A surface that mixes oily side chains with charged ones poses a double problem for an antibody, which must cover the nonpolar patches without stranding a charge away from water or a partner. The site on the NIF system FeS cluster assembly NifU C-terminal domain-containing protein from Bacteroidota was of this kind, formed by helices and adjoining loops. All structures and binding outcomes described here were computed rather than measured.

The target sequence was: MDKVEIREKVEKALEEIRPYLMNDGGNLSLISIDEDLTVNIRLEGNCVGCRINHMTMKLGVEETIRKYVPHIKGVVSVE

The starting antibody Fv was: VH: QVQLVQSGAEVKKPGSSVKVSCKASGYTSDRIYMHWVRQAPGQGLEWMGWIDDDEDEIQYNEKFKGRVTITADKSTSTAYMELSSLRSEDTAVYYCARLFIFRYYWGQGTTVTVSS VL: DIQMTQSPSSLSASVGDRVTITCKASQNIGKWLAWYQQKPGKAPKSLISSASILQSGVPSRFSGSGSGTDFTLTISSLQPEDFATYFCQQLVNLRLTFGQGTKVEIK

Predicted structure:
Amino acid sequence: MDKVEIREKVEKALEEIRPYLMNDGGNLSLISIDEDLTVNIRLEGNCVGCRINHMTMKLGVEETIRKYVPHIKGVVSVE
Amino acid sequence: QVQLVQSGAEVKKPGSSVKVSCKASGYTSDRIYMHWVRQAPGQGLEWMGWIDDDEDEIQYNEKFKGRVTITADKSTSTAYMELSSLRSEDTAVYYCARLFIFRYYWGQGTTVTVSS
Amino acid sequence: DIQMTQSPSSLSASVGDRVTITCKASQNIGKWLAWYQQKPGKAPKSLISSASILQSGVPSRFSGSGSGTDFTLTISSLQPEDFATYFCQQLVNLRLTFGQGTKVEIK
Repeated sequence: MDKVEIREKVEKALEEIRPYLMNDGGNLSLISIDEDLTVNIRLEGNCVGCRINHMTMKLGVEETIRKYVPHIKGVVSVE
Repeated sequence: QVQLVQSGAEVKKPGSSVKVSCKASGYTSDRIYMHWVRQAPGQGLEWMGWIDDDEDEIQYNEKFKGRVTITADKSTSTAYMELSSLRSEDTAVYYCARLFIFRYYWGQGTTVTVSS
Repeated sequence: DIQMTQSPSSLSASVGDRVTITCKASQNIGKWLAWYQQKPGKAPKSLISSASILQSGVPSRFSGSGSGTDFTLTISSLQPEDFATYFCQQLVNLRLTFGQGTKVEIK
């Protein structure tokens, strides 16, 4: 799987996630994907320090990305 | 396509134990995270605990901490819940449930009947 | 723990009726609430996530609304297959809590 295909699949996963976050006044953006397949995202709006537990957020985001790219190392929120 | 398939119904005597399995499929990750929830006849849903085998994290509802053991076997994509020192009040349908894309998927349920 | 309180506990309705079920959370949960349908002997089926997001394959007669502590499930025109028990659940944390359920019965 080449780097372009990986990025496209990660962006597709993020598009599935956005309606849930935007519904509560939040969002996220893809910052980068490391060579080891660590996916770096930024949480925005109400998602920063929000009502939803950080493990629930992690599971909702990370597992959605794994649907499209099963071999990611993990998801990291930057900033 | 996520499927959670549970083991079959059990009839148990008071004081014994029961172990229910929940096999996940339709998913390419080998990570197991799974909730266990029970429903007594005519009652609501009661959360028992949760496991995430990638984070080595287990949480129990304090009501059950002394009697519930939740485990996972990554090689078979299966989570287990064992309830010990069974009483008649433990008669219920036991469900596994898993979070995916901000919603929960449920197993079909396992009926456990505790009677003398 | 976040307590979830549903009303009514049960209701009787006819096919074609508009049905409204409410759920209250003990604290502000934003829009992080799910609705389920459960038929006897079956597992809960997801209808709505995040208060208002209709799940795939669920008929459009189901809708959800609300935010904060007060939430509503609406069935716009009740069908024979909708006679079931309905539950709400908070999606905020992993210590799962549920409403006690609302049984919708045929009149």

Binder residues are marked HC (heavy chain) or LC (light chain) and numbered sequentially along each chain; unmarked residues belong to the target. Each trial was compared with the parent, the best design up to that point.

The first trial combined HC F100P and HC F102Y in CDR-H3 and, according to the model, likely diminished binding. HC F100 had lain against E63 and K67, whereas proline only grazed G60 and E63. HC F102 had nestled among I17, Y20, I52 and G60; tyrosine kept Y20 and hydrogen-bonded to E16 and T64. The new polar bonds apparently did not repay the lost packing.

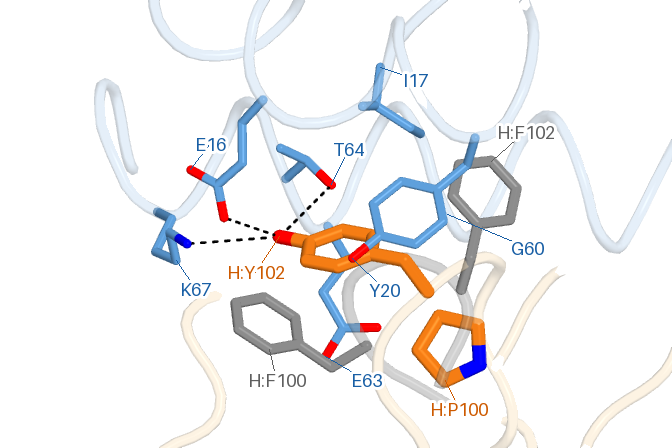
HC F100P and HC F102Y near E16, Y20, E63 and T64, with old side chains gray, new ones orange and target residues blue. In every panel, a dashed line is a polar contact in that particular model; the text follows the consensus of the predictions, so the two can differ.

When HC F102D and LC S50R (CDR-L2) were introduced into the parent, predicted binding declined sharply. The complex could not be modelled reliably, so no new contacts could be read. A carboxylate would plausibly be costly in the nonpolar niche of HC F102, but arginine also replaced a small serine that had a backbone hydrogen bond with N23.

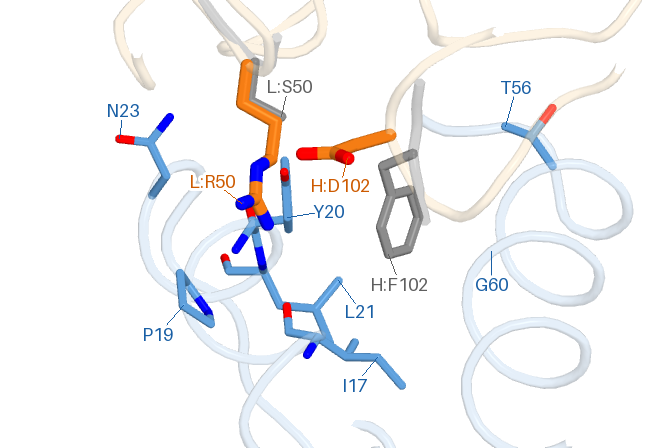
HC F102D and LC S50R laid onto the parent's pose, near I17, Y20 and N23.

Given HC T28S (CDR-H1) and HC F102Q, the model expected greatly diminished binding. The antibody shifted on the target: HC S28 met K67 instead of P70, and the glutamine lay against T56, away from the phenylalanine's partners. HC R31 also lost its salt bridge to E62. A polar amide may have been unable to anchor CDR-H3.

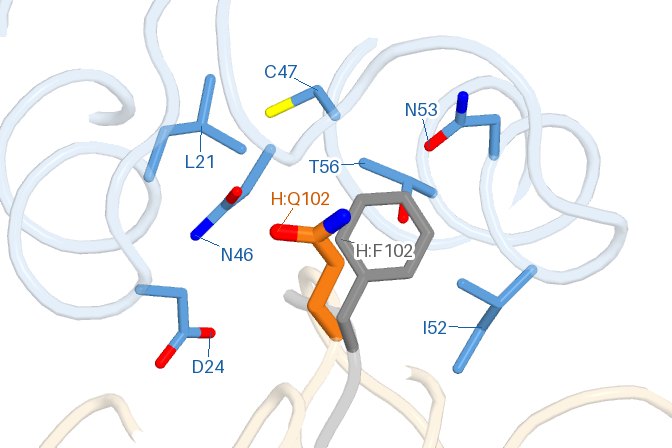
HC F102Q near I52, N53 and T56, with the old binder laid onto the new pose.

Versus the parent, LC W32N (CDR-L1) with LC V92L (CDR-L3) was predicted to bind far worse. Asparagine preserved the tryptophan's hydrogen bond to D24 but none of its packing on Y20, L21, D24 and I52. Leucine reached V48 and I52 and kept a backbone bond to N53, while losing the one to T56. The hydrogen bond alone seemed a poor substitute for a broad indole ring.

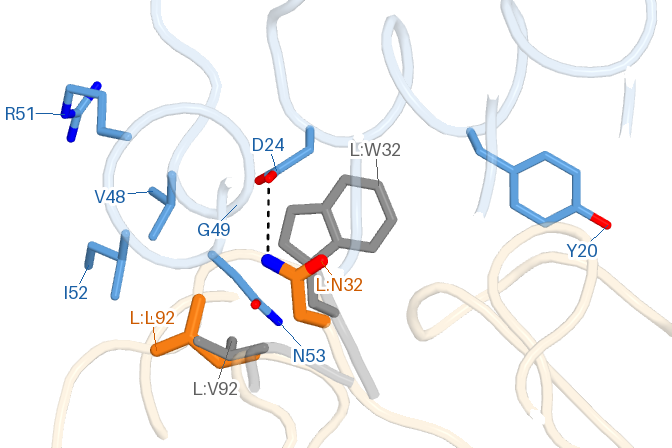
LC W32N and LC V92L near Y20, D24, V48, I52 and N53.

From what the model said, HC Y33F (CDR-H1) with HC E55Q (CDR-H2) likely enhanced binding, and both were carried forward. The ring, now without its hydroxyl, stayed on L59 and left E63. The glutamine gave up a salt bridge to K58, but HC D54 gained one to R66, and HC T28 bonded to the backbone of K67. These neighbouring gains may have outweighed the losses.

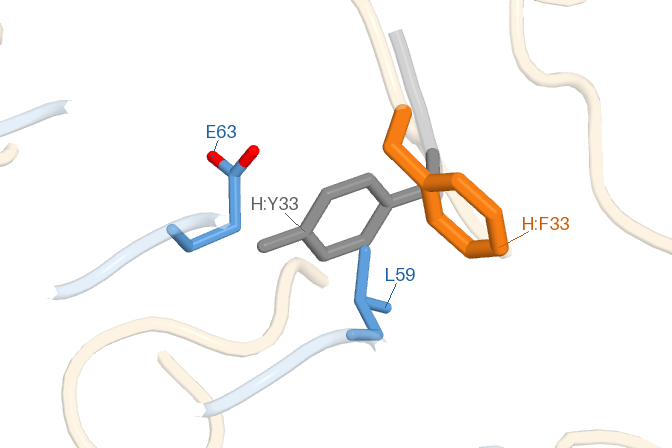
HC Y33F beside L59 and E63.

With HC F33S and HC L99I (CDR-H3) introduced, predicted binding held about steady, and the parent was retained. Serine scarcely reached L59, and isoleucine lost the leucine's hold on T56 and L59. In a shifted pose, however, HC W50 and HC F100 both covered L59, perhaps compensating for the two changes.

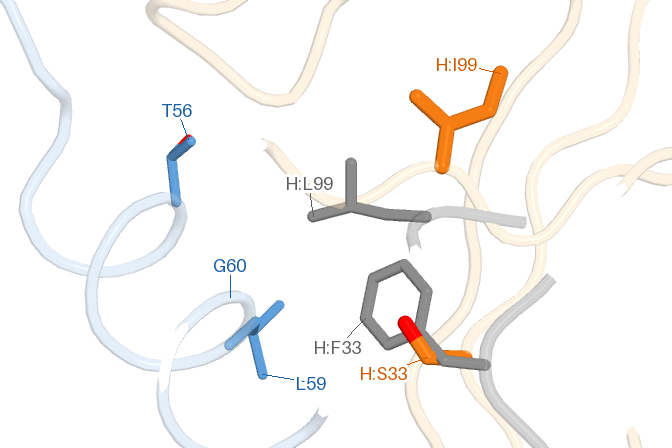
HC F33S and HC L99I near T56, L59 and G60.

Given HC R31L (CDR-H1) and LC I53L (CDR-L2), the expected binding was much weaker, and no dependable pose emerged. The arginine had bridged both E62 and E63, despite the like charge of nearby R66, and the isoleucine had rested on Y20 and N23. Leaving two carboxylates without this partner seemed the likelier cause, although the changes were not separated.

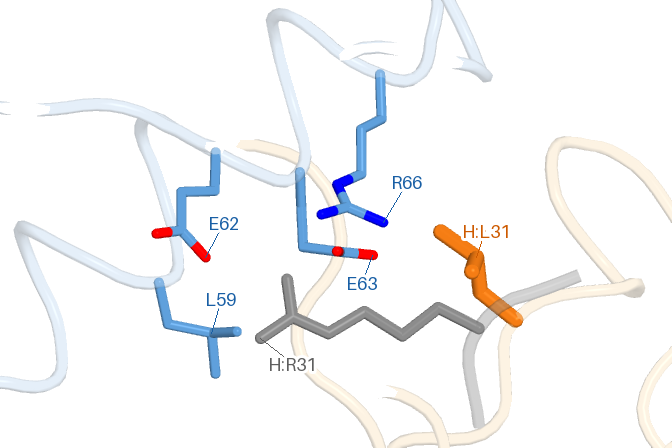
HC R31L laid onto the parent's pose, near E62, E63 and R66.

Against the parent, HC F102I with LC N93R (CDR-L3) bound worse in the model. Isoleucine retained I17 and Y20 but not the ring's contacts with M57, G60 and V61. Arginine lost a backbone hydrogen bond with T56 and only brushed the target. The pose moved, and HC R31 parted from E63. Hydrophobicity without the ring's shape may have been insufficient.

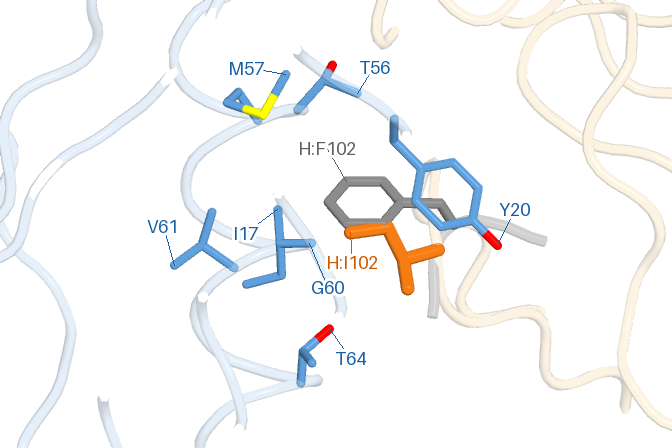
HC F102I among I17, Y20, M57, G60 and V61.

The model indicated that HC F33I with LC L91H (CDR-L3) likely diminished binding greatly. Isoleucine made only glancing contact with L59, and HC L99 came away from T56 and L59. LC L91 and its replacement were both marginal to the interface. Since serine at HC 33 had been tolerated, losing the ring did not by itself explain so large a fall.

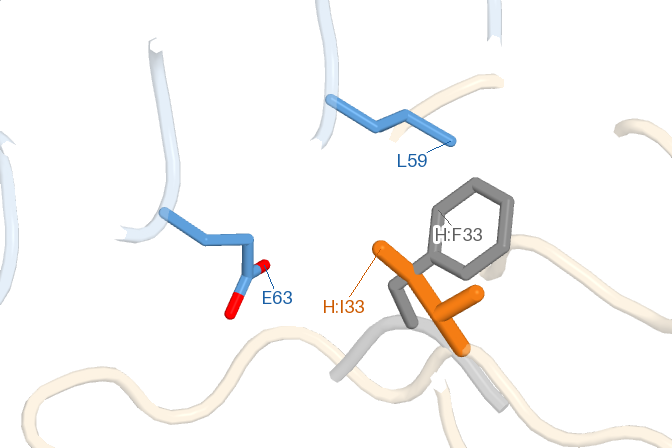
HC F33I beside L59 and E63.

When HC T28N and HC L99F were introduced, predicted binding improved, and this design became the parent. Asparagine kept the hydrogen bond to the K67 backbone, lost that to R66, and packed on K67 as well as P70. Phenylalanine extended the leucine's coverage of T56 and L59 to G60. Glycine leaves room on a helix face that a flat ring could fill, though either change might have supplied the gain.

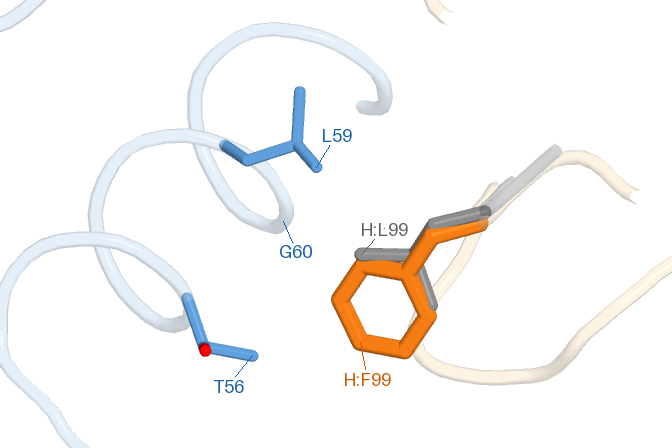
HC L99F against T56, L59 and G60.

Given the reversions HC F33Y and HC F99L, the model expected diminished binding. Tyrosine still rested on L59, but leucine only skimmed T56, L59 and G60, and the salt bridge from HC D54 to R66 disappeared. This supported the two phenylalanines as a pair without dividing the credit.

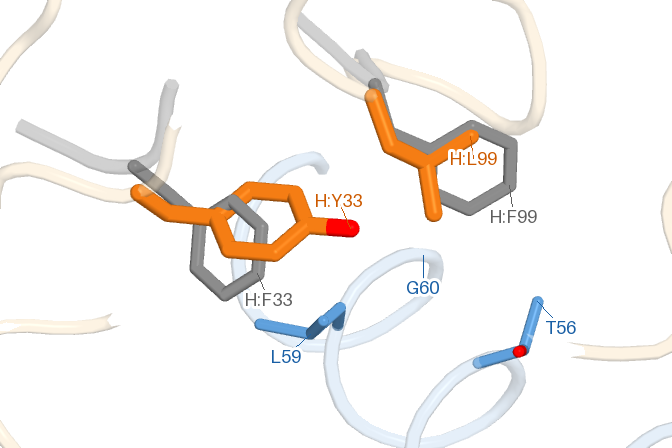
HC F33Y and HC F99L near T56, L59 and G60.

Relative to the parent, HC F33N with LC W32Y was predicted to bind worse. Asparagine stayed on L59 and added a hydrogen bond to E63. Tyrosine packed on D24 and I52 but lost the tryptophan's contacts with Y20 and L21 and its hydrogen bond to D24, suggesting that a single ring could not span this patch.

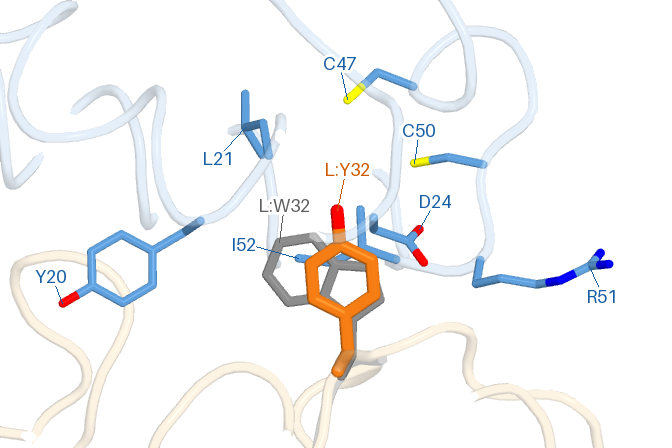
LC W32Y near Y20, L21, D24 and I52.

By the model's account, HC F33T with HC F102Y likely weakened binding. Threonine maintained contact with L59, while tyrosine kept I17, Y20 and G60 but lost M57 and V61. As in the first trial, the hydroxyl may have hindered the ring from seating fully, although the threonine could also have contributed.

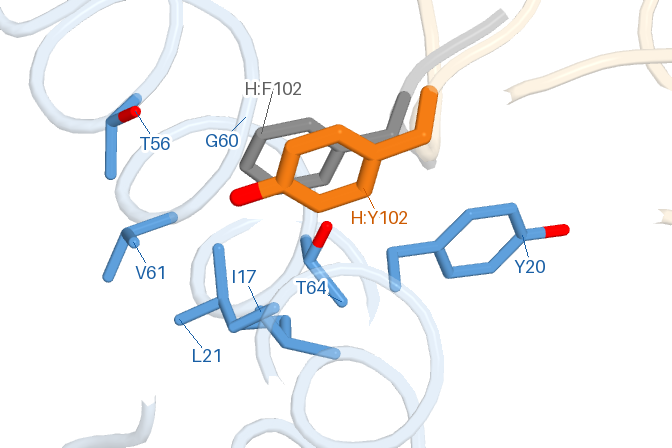
HC F102Y among I17, Y20, G60 and V61.

On introduction of HC F33Y and HC F100E, computed binding declined. Tyrosine touched both L59 and E63, whereas glutamate largely withdrew from E63 and K67 and formed no salt bridge with the lysine. The phenylalanine had probably used the hydrocarbon stems of these residues, where an acid would pack poorly and face repulsion from E63.

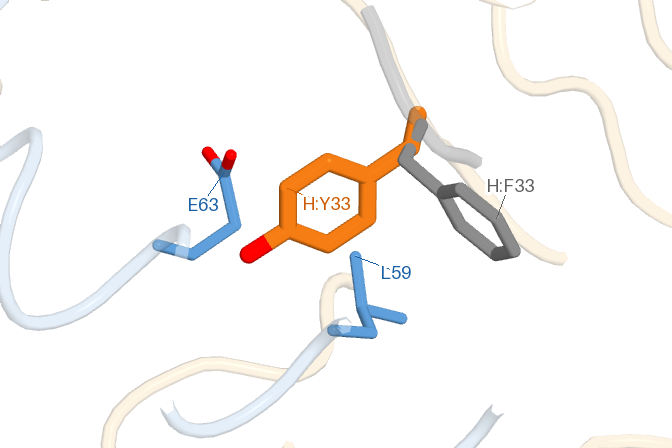
HC F33Y beside L59 and E63.

Given HC R98K, at the base of CDR-H3, and LC I29L in CDR-L1, the model expected improved binding, and both were kept. Lysine preserved the salt bridge to E63, and leucine, like isoleucine, was barely in contact with R51. LC K31 lost its packing on N23. The contacts did not explain the gain.

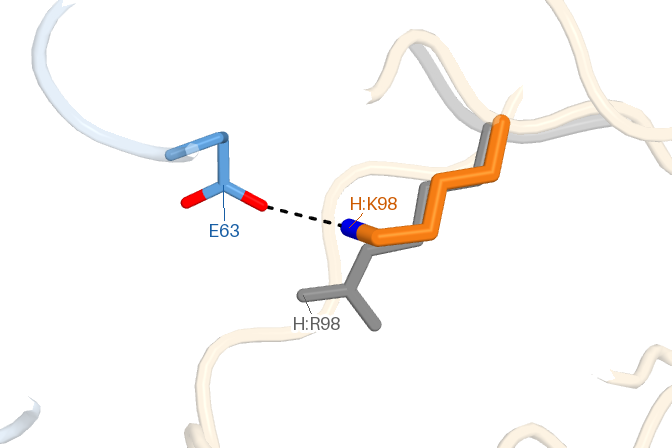
HC R98K beside E63.

This design was the best overall, with a confidently modelled interface and far better predicted binding than the start. It carried HC T28N, HC Y33F, HC E55Q, HC R98K, HC L99F and LC I29L.

Its sequence was: VH: QVQLVQSGAEVKKPGSSVKVSCKASGYNSDRIFMHWVRQAPGQGLEWMGWIDDDQDEIQYNEKFKGRVTITADKSTSTAYMELSSLRSEDTAVYYCAKFFIFRYYWGQGTTVTVSS VL: DIQMTQSPSSLSASVGDRVTITCKASQNLGKWLAWYQQKPGKAPKSLISSASILQSGVPSRFSGSGSGTDFTLTISSLQPEDFATYFCQQLVNLRLTFGQGTKVEIK

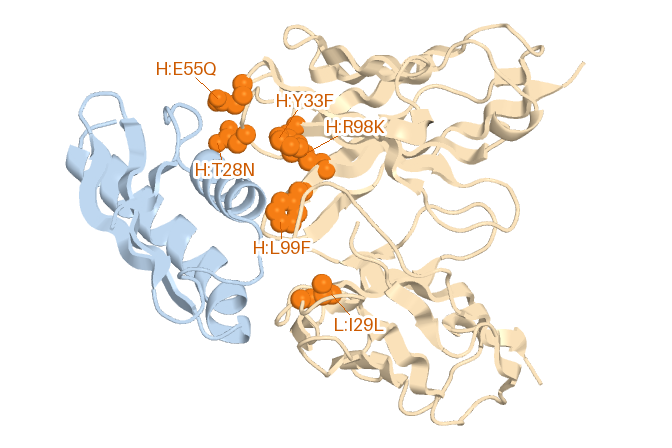
The final complex, with the target pale blue, the binder pale orange and side chains that differ from the start as orange spheres.

Because every trial paired two changes, the preferences at single positions remained inferences. The predictions favored an aromatic core: HC F102 among I17, Y20, I52, M57 and G60; LC W32 across Y20, L21 and I52, bonded to D24; HC F99 over T56, L59 and G60; and HC F100 along E63 and K67. HC 33 was best served by phenylalanine on L59, though serine was tolerated in a shifted pose.

Around that core, the predictions favored positive side chains at HC 31 and HC 98 facing E62 and E63. The best design also paired HC D54 with R66 and made hydrogen bonds from HC N28 to K67 and from LC V92 to N53 and T56. The changes to avoid were those that shrank LC W32, removed the charge of HC R31, or replaced HC F100 or HC F102, even where the replacement offered new hydrogen bonds.